The starting design was an antibody Fv, a paired heavy chain (HC) and light chain (LC) variable domain, set against a DUF192 domain-containing protein from Candidatus Kaiserbacteria. All structures and effects on binding described here came from a prediction model, and none from a laboratory test.

Target sequence: MQNSAQTPLPVAATQNPASSTVRIGGETLRVTVAATEAARERGLSGRTGLLGDEGMLFVFPRDGTYAFWMKDMLFSIDIIWISPGGRIVHVAPNVSPATYPEDFVSPASARYVLEVPAGFVDAHGVKVGDIVGL

Starting design: VH: EVQLVESGGGLVQPGGSLRLSCAASGFTFSDYLMHWVRQAPGKGLEWVAVINPEFGKTAYADSVKGRFTISADTSKNTAYLQMNSLRAEDTAVYYCARHGGVTEPSLAYWGQGTLVTVSS VL: DIQMTQSPSSLSASVGDRVTITCRASQDIGYSLAWYQQKPGKAPKLLIYSADKLQSGVPSRFSGSGSGTDFTLTISSLQPEDFATYYCQQFYDTPLTFGQGTKVEIK

This is the structural model for those sequences.
């Protein structure tokens, strides 16, 4: 069984979003969208990397405080929690596979989570309060 | 210059064991995922396993799960493939390969390979 | 597992021809694809990574294109040294599967 940086939570199936790009920190990222429960549980597990202009966008059917972990991850990432309006509400930078089974949880409600290669947040000055173009 | 040198191949009977080594130089070993890929005579390439040497995290092809173990010793800049319960279909040239980097997934550098022959 | 299907299995072409080799993934893999060249008796050599990015030291006559499920390796003007077998490989999910190969013969 493969798990991603997301803890297993039962969530009703959702529709895929229309957009496959995200604007953040002055960059345009191509994203794989994880909008179903199965896709969110898998996350980036089994991947050996992300392209420098690539990320994974987790889309939830409801606002919530979603927990993520590094189970079965092969590389480090930055985790970015985003409100329904596109504002960054929390960032966990440089999250290592060695942290599992630690959970990473936003203190504020989010609708989206963006996972990017570790170091992206620092390299582009990404901060809580920034607006993400979804 | 990135260099990868495989060793440890040879003739082994079915059910036997063999340990391959991949000695690496020319880069910071713990910064890159290391892979094993094999090629049966006259056949195509088959990915076998990967390790993150920094954290010891691994993944395997289904055909080798439970029989093969990839490992790494960062103090020796060496990756290993322990092969147990060998079968005739494991006969192949085994290559080690260095990953291109987390943001550039690929098998960017390859060794010259070591031949494993599983035969009665 | 993600299956990678190459076409054609083999081809013959003349020096100077434009050659195209295709690779189809059994599911959307985004841009997570690499192309390799292998000459007889030698280890594979990376040509293209991330679907369309040329590896350092690889001649500019090689190019990659595509995303999602359909990918193409192009050799714009075939040279005698391009006789080889070409493989694609997906990097979207382990196991990191290869296509079955395309043998290019110069004639």
């Amino acid at each position: 069984m493969q798990n991603s940086a997301q803890t297993p939570l039962p969530v009703a199936a959702t529709q895929n979003p229309a957009s496959s790009t995200v604007r953040i920190g002055g960059e345009t990222l191509r994203v794989t969208v994880a909008a179903t429960e199965a896709a969110r549980e898998r996350g980036l597990s089994g991947r050996t990397g992300l392209l420098g202009d690539e990320g994974m966008l987790f889309v939830f059917p409801r606002d919530g405080t979603y927990a993520f972990w590094m189970k079965d991850m092969l590389f480090s990432i930055d985790i970015i929690w985003i409100s329904p309006g596109g504002r960054i509400v929390h960032v966990a930078p440089n999250v290592s596979p060695a942290t599992y089974p630690e959970d990473f949880v936003s203190p504020a409600s989010a609708r989206y989570v963006l996972e990017v290669p570790a170091g992206f947040v620092d390299a582009h000055g990404v901060k809580v309060g920034d607006i993400v173009g979804l | 210059e990135v260099q990868l040198v495989e060793s440890g191949g040879g003739l082994v009977q079915p059910g036997g064991s063999l340990r391959l080594s991949c000695a690496a130089s020319g880069f910071t070993f713990s910064d890159y995922l290391m892979h094993w890929v094999r090629q049966a005579p006259g056949k195509g390439l088959e990915w076998v396993a990967v390790i993150n040497p920094e954290f010891g995290k691994t993944a395997y092809a289904d055909s080798v799960k439970g029989r093969f173990t990839i490992s790494a010793d960062t103090s020796k800049n060496t990756a290993y493939l322990q092969m147990n319960s060998l079968r005739a279909e494991d006969t192949a040239v085994y290559y080690c390969a260095r990953h291109g980097g987390v943001t550039e997934p690929s098998l960017a550098y390859w060794g010259q390979g070591t031949l494993v022959t599983v035969s009665s | 597992d993600i299956q990678m299907t190459q076409s054609p299995s083999s081809l013959s072409a003349s020096v100077g021809d434009r050659v195209t080799i295709t690779c189809r993934a059994s599911q959307d893999i985004g841009y997570s694809l690499a192309w390799y060249q292998q000459k007889p008796g030698k280890a594979p050599k990376l040509l293209i990574y991330s679907a369309d990015k040329l590896q350092s030291g690889v001649p500019s006559r090689f190019s990659g294109s595509g995303s999602g499920t359909d990918f193409t390796l192009t050799i714009s003007s075939l040279q005698p040294e391009d006789f080889a077998t070409y493989y694609c490989q997906q990097f979207y999910d382990t196991p990191l599967t290869f296509g079955q190969g395309t043998k290019v013969e110069i004639k």

Residues are numbered sequentially along each chain, not by an antibody scheme. Those marked HC or LC belong to the binder, and the rest to the target.

The Fv sat over a target loop running from S45 to G52. CDR-H3 lay along T48 to G52, while CDR-L3 held G46 and R47 and made a salt bridge from LC D93 to R42. CDR-H2 reached a neighboring patch around L74 and P97, and CDR-L1 and CDR-L2 touched R30 and L51, respectively. Each variant was built on the best design so far, called the parent.

## Variant 1: LC Y31→F and LC Y92→L

LC Y31, in CDR-L1, rested against target R30. LC Y92, in CDR-L3, lay against T32 and R47 and hydrogen-bonded to R47 through its backbone. With both tyrosines replaced, the predicted association with the target seemed to hold.

LC F31 still met R30, while LC L92 kept only the packing on R47. Neither tyrosine hydroxyl appeared essential in this setting, but with nothing gained, the parent stayed.

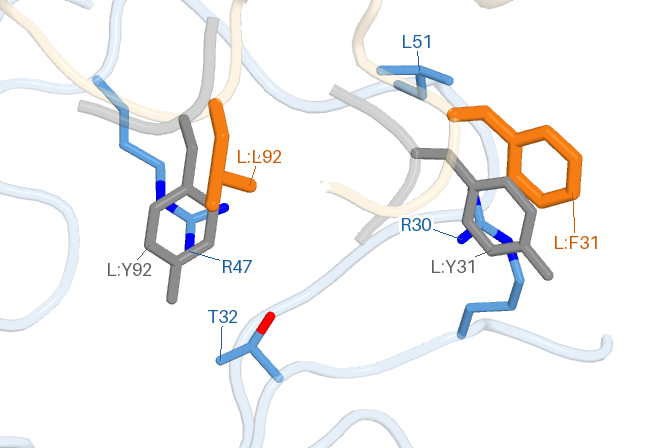
LC Y31→F and LC Y92→L near target R30, T32, R47 and L51, with old side chains in gray, new ones in orange and target residues in blue. Dashes in these pictures mark polar contacts in a single prediction; a bond that most other predictions lack is treated as absent in the text.

## Variant 2: HC H99→F

HC H99, in CDR-H3, leaned on target T48 and hydrogen-bonded to its backbone. Scored against the target, the phenylalanine variant showed a loss in predicted affinity.

The new ring still touched T48 but could not make the hydrogen bond. Further along, HC V102 lost its backbone bond with L50 and its contact with F75, although HC P105 picked up L50. The larger ring probably shifted how CDR-H3 lay on the target.

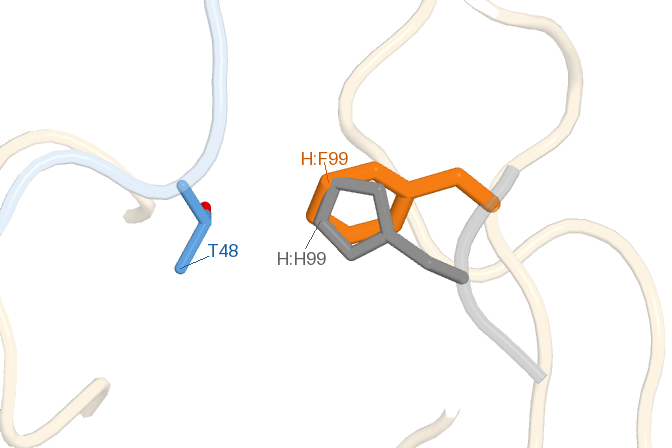
HC H99→F beside target T48.

## Variant 3: LC Y31→N and LC S50→M

LC Y31 sat against target R30, and LC S50, in CDR-L2, against L51. Adding the two mutations was expected to make binding weaker.

LC N31 left R30 for L51, which LC M50 also touched, and HC K57 gained a contact with L74. Crowding around L51 or the departure from R30 might have been responsible, but the pair did not separate these possibilities.

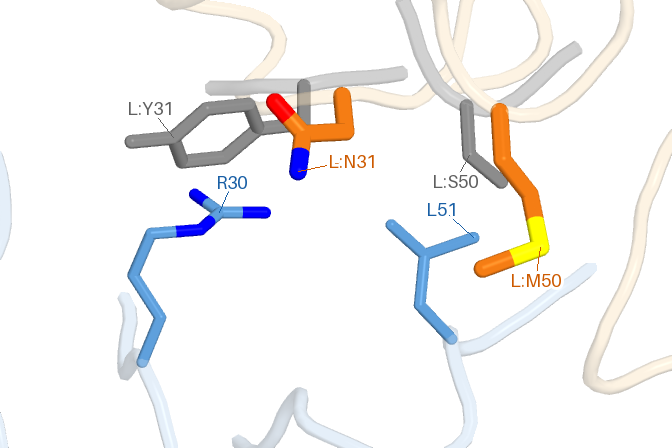
LC Y31→N and LC S50→M with target R30 and L51.

## Variant 4: HC N52→F

HC N52, in CDR-H2, made a hydrogen bond to the backbone of target L74. With phenylalanine there, modelled binding came out weaker than for the parent.

The ring reached L74, F75 and P97, an attractive hydrophobic patch on paper, but the hydrogen bond was gone. A backbone polar group covered without a partner carries a cost, which may have outweighed the added packing.

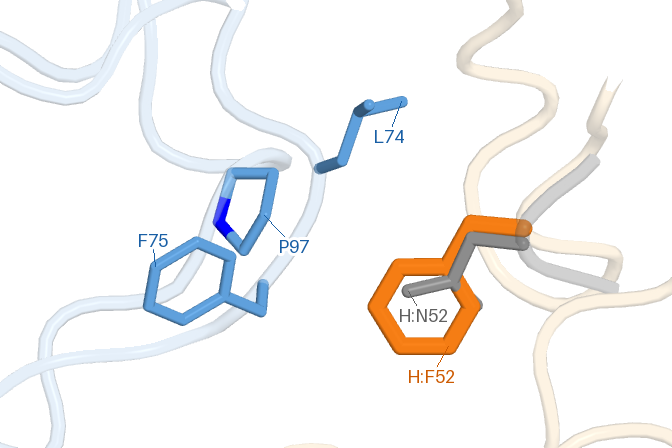
HC N52→F among target L74, F75 and P97.

## Variant 5: HC L33→I

HC L33, in CDR-H1, packed against target T48. Against the parent, the isoleucine variant tied on predicted affinity.

HC I33 made the same contact. The two side chains match in size and hydrophobicity, and moving the branch point apparently mattered little. The parent kept its leucine.

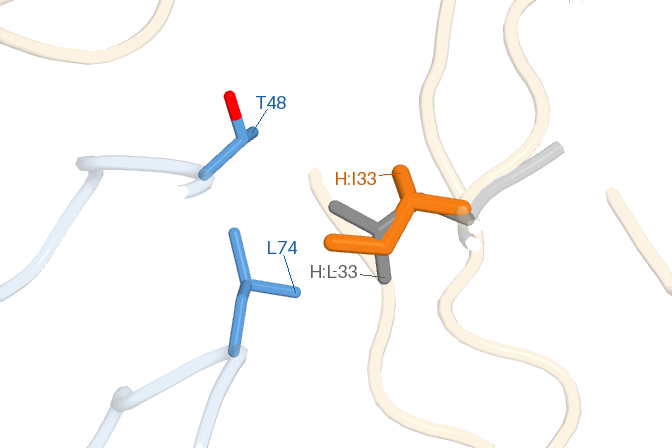
HC L33→I near target T48 and L74.

## Variant 6: HC L33→S and HC K57→F

This variant changed both HC L33, next to target T48, and HC K57, which lay against P97 from CDR-H2. With the pair, the computed association seemed to deteriorate sharply.

The model could not place the binder reliably, so there were no new contacts to interpret. Serine would remove hydrophobic cover from T48, and phenylalanine would replace a flexible, charged side chain with a rigid ring. Either or both could have unsettled the complex.

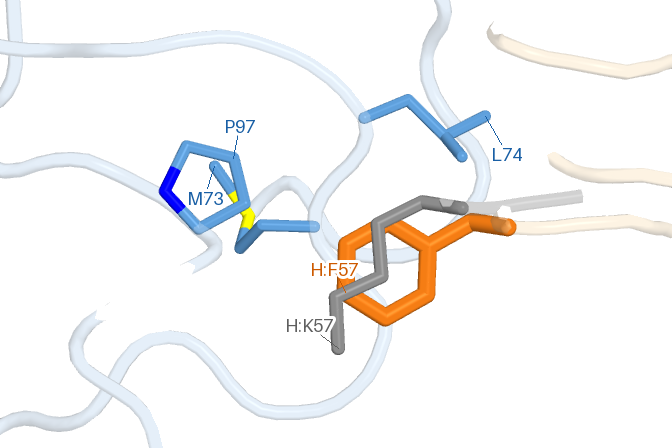
HC K57→F with target M73, L74 and P97.

## Variant 7: LC Y31→V

Here LC Y31, the neighbor of target R30, was changed alone. The valine variant showed essentially no change in predicted affinity, and the parent stayed.

LC V31 only grazed R30 and L51. Since most of the contact could go without a clear penalty, it probably contributed little. That also cast some suspicion on the methionine in variant 3, though asparagine was never tested alone.

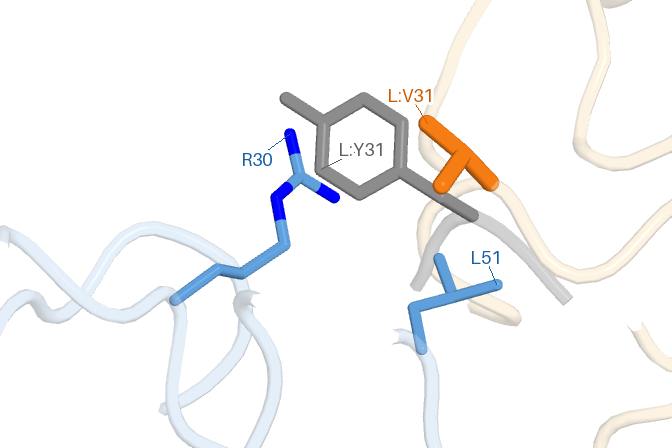
LC Y31→V near target R30 and L51.

## Variant 8: HC F55→L

HC F55, in CDR-H2, spread across target S96, P97 and A98, where a short helix begins. Putting leucine there was predicted to make binding weaker.

HC L55 retained only P97. Leucine is hydrophobic too, so the likely problem was that its shape covered less of this patch.

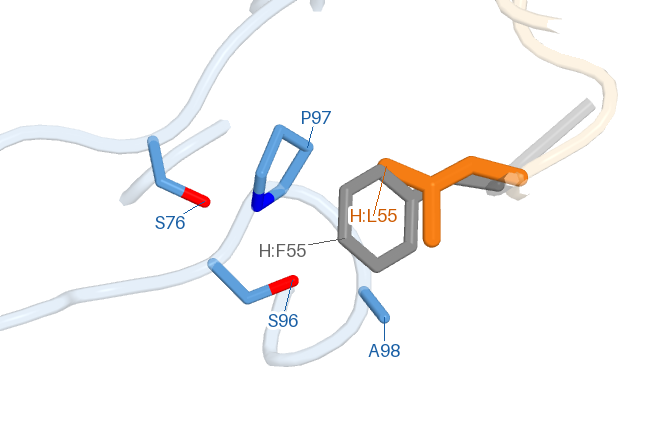
HC F55→L with target S76, S96, P97 and A98.

## Variant 9: HC L33→P

The leucine against target T48, HC L33, became proline. Computed binding came out weaker than for the parent.

HC P33 hardly reached T48, and the changes spread. HC H99 lost its bond to the T48 backbone, HC F55 lost A98, and HC K57 lost P97. New contacts formed from HC T103 and HC P105 to L50 and from LC Y49 to L51, but evidently did not compensate. Proline's short reach and constrained backbone may have let the binder settle differently.

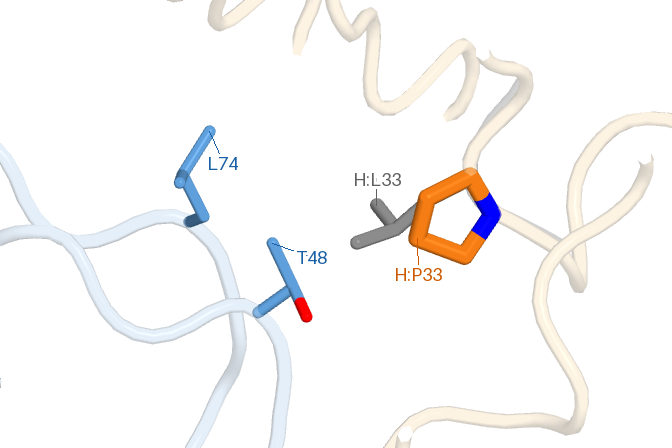
HC L33→P near target T48 and L74.

## Variant 10: HC T103→Y and LC Y92→W

HC T103, in CDR-H3, touched target G52 and P117, while LC Y92 lay against T32 and R47. Against the parent, this variant with larger side chains lost on predicted affinity.

HC Y103 kept the old contacts, added L51, and hydrogen-bonded to the backbones of L50 and A118. LC W92 kept its packing but lost the backbone bond to R47. That bond had also vanished in variant 1 without a net penalty, so the contacts did not readily explain this result.

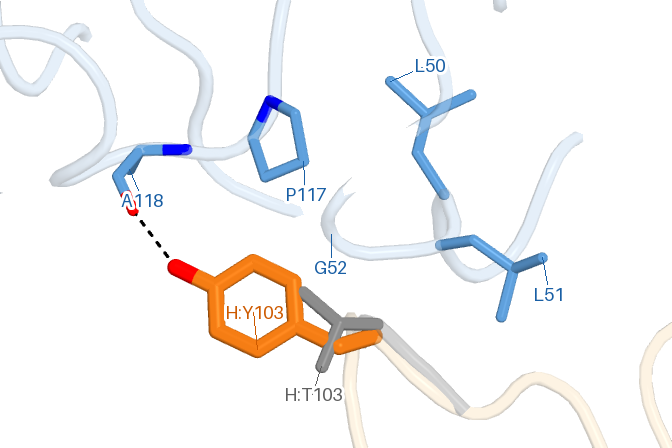
HC T103→Y with target L50, L51, G52, P117 and A118.

## Variant 11: HC E54→K and LC L96→W

HC E54, in CDR-H2, had no consistent target contact, and LC L96, in CDR-L3, just brushed T48. With both mutations, the modelled association seemed to deteriorate greatly.

HC K54 still had no regular partner. LC W96 pressed against G46, R47, T48 and L74 and hydrogen-bonded to the G46 backbone. HC P105 also gained T48, and LC D28 gained N16. These additions gave no obvious reason for the drop. Tryptophan may have been too bulky for the middle of the interface, but the charge reversal could not be ruled out.

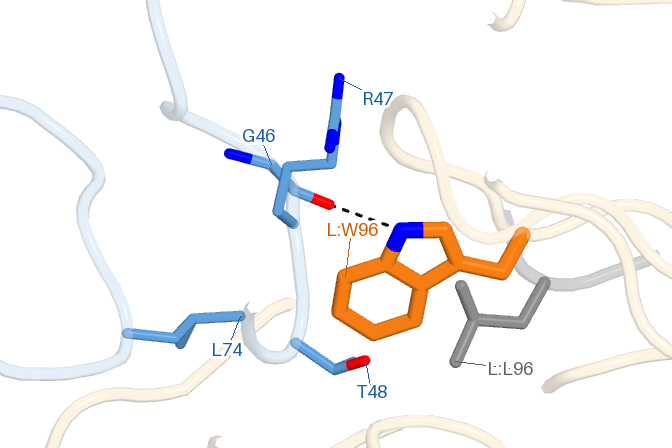
LC L96→W with target G46, R47, T48 and L74.

## Variant 12: HC V102→D

HC V102, in CDR-H3, made a backbone-to-backbone hydrogen bond with target L50 and rested its side chain on F75. The aspartate variant showed a loss in predicted affinity.

The backbone bond survived, but the F75 contact did not. This pointed to the side chain itself: a carboxylate is costly to strip of water and a poor partner for a phenyl ring.

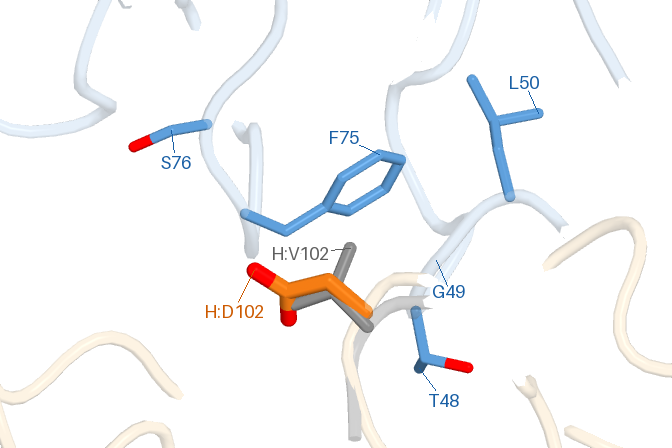
HC V102→D among target T48, G49, L50, F75 and S76.

## Variant 13: HC H99→R

HC H99, which both packed on and hydrogen-bonded to target T48, became arginine. The mutation was expected to make binding weaker.

HC R99 kept the bond to the T48 backbone but not the packing, while HC H35 gained T48 and HC K57 gained L74. As with phenylalanine, HC V102 lost its hold on both L50 and F75. That shared loss suggested that larger side chains here displace CDR-H3, whether or not they can hydrogen-bond.

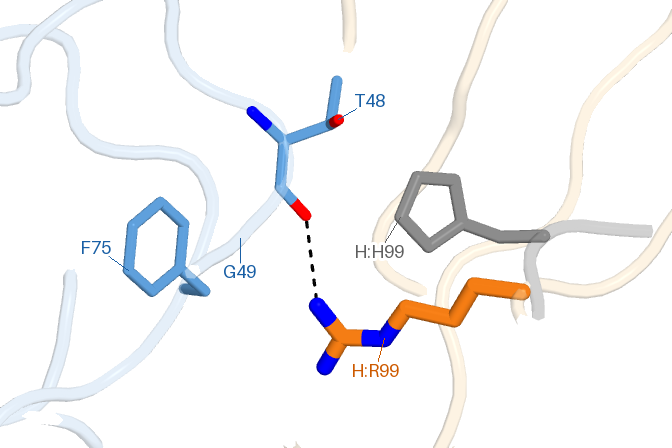
HC H99→R with target T48, G49 and F75.

## Variant 14: HC F55→I and HC P105→Q

HC F55 covered target S96 to A98, and HC P105, in CDR-H3, lay against G49 and L51. With both mutations, predicted binding came out stronger than for the parent, and this variant became the new parent.

HC I55 held P97 and A98, the latter a contact leucine had missed. HC Q105 kept the proline's packing and added hydrogen bonds to T48 and the G49 backbone. LC Y92 gained a further bond to R47, while HC K57 left P97 and HC H99 lost its bond to the T48 backbone. Glutamine's amide plausibly suited the polar groups of this loop, but neither mutation was tested alone, so the gain belonged to the pair.

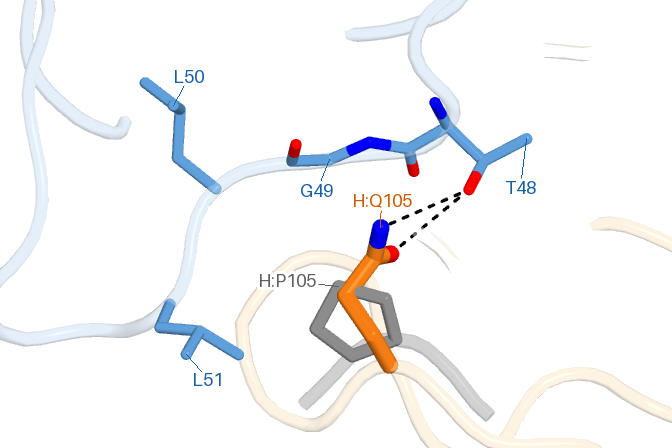
HC P105→Q with target T48, G49, L50 and L51.

## Variant 15: HC L33→I and LC S32→L

In the new parent, HC L33 still sat on target T48, and LC S32, in CDR-L1, lightly touched L51 and E54. Against that parent, the variant lost heavily on predicted affinity.

HC I33 stayed on T48, and LC L32 moved against R47. LC Y92 lost its packing and its recently gained bond to R47, and HC Q105 lost its bond to T48. New contacts from HC H99 to T48, HC T103 to L51 and LC Y31 to E54 did not make up for this. Because HC L33→I had been neutral on the earlier parent, crowding by LC L32 was the likelier cause, though an unproven one.

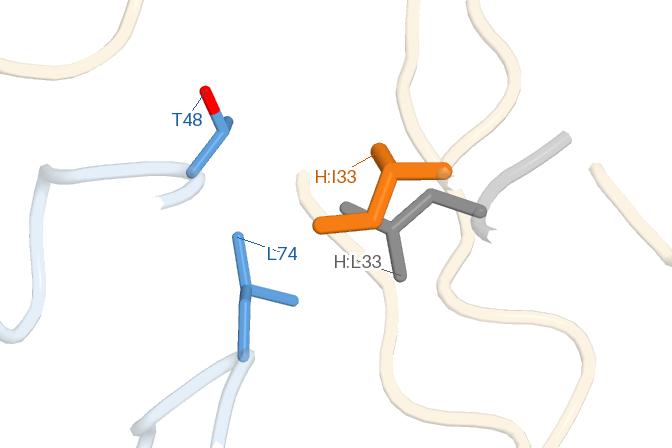
HC L33→I near target T48 and L74.

## Variant 16: LC S50→A

LC S50 lay against target L51. With alanine in its place, the predicted association seemed to improve, and the mutation was kept.

LC A50 touched the same residue, so the contacts alone did not explain the gain. Removing a hydroxyl from beside a leucine probably gave a better nonpolar match without adding bulk, unlike the long methionine of variant 3.

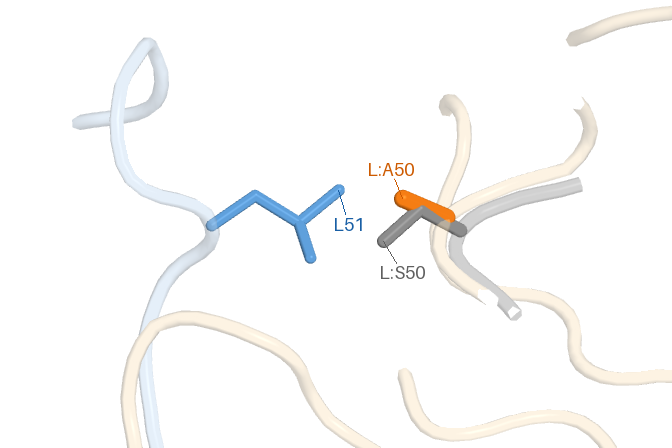
LC S50→A beside target L51.

## The final design

The best design overall was variant 16, carrying HC F55→I, HC P105→Q and LC S50→A. It was predicted to bind far better than the start, and its interface was modelled with confidence. In that model, HC T103 also made a backbone bond with target G52, and LC Y92 hydrogen-bonded to T32.

Final design: VH: EVQLVESGGGLVQPGGSLRLSCAASGFTFSDYLMHWVRQAPGKGLEWVAVINPEIGKTAYADSVKGRFTISADTSKNTAYLQMNSLRAEDTAVYYCARHGGVTEQSLAYWGQGTLVTVSS VL: DIQMTQSPSSLSASVGDRVTITCRASQDIGYSLAWYQQKPGKAPKLLIYAADKLQSGVPSRFSGSGSGTDFTLTISSLQPEDFATYYCQQFYDTPLTFGQGTKVEIK

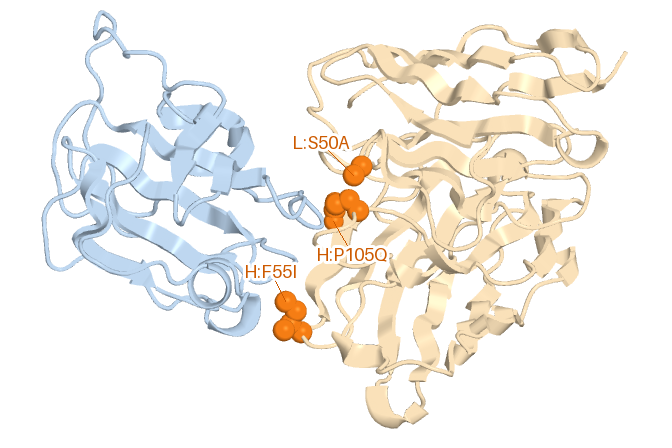
The whole final complex, with the target in pale blue, the binder in pale orange and the side chains that differ from the start as orange spheres.

## What this target wants

The predictions favored a binder that follows the target's G46 to G52 loop with hydrogen bonds, many of them to the backbone. LC T94 held G46, LC Y92 held R47, HC Q105 held T48 and G49, and HC V102 and HC T103 held L50 and G52. On the flanks, HC N52 offered a small polar group to the L74 backbone, and LC D93, never varied, paired its negative charge with R42.

Around these bonds, the model preferred modestly sized nonpolar side chains: leucine or isoleucine at HC 33 against T48, valine at HC 102 against F75, and alanine at LC 50 against L51. HC 55 did best when it covered both P97 and A98, as phenylalanine did, and as isoleucine did alongside HC Q105. Histidine was the best residue tried at HC 99, while LC 31 tolerated several side chains.

The predictions argued against larger residues at HC 99, an aromatic ring at HC 52, proline at HC 33 and a negative charge beside F75. Added bulk at LC 32, LC 50, LC 92, LC 96, HC 57 or HC 103 also warranted caution, though it was only tested in pairs. Several variants gained contacts and still lost predicted affinity, so a close fit to the central loop appeared to matter more than touching more of the target.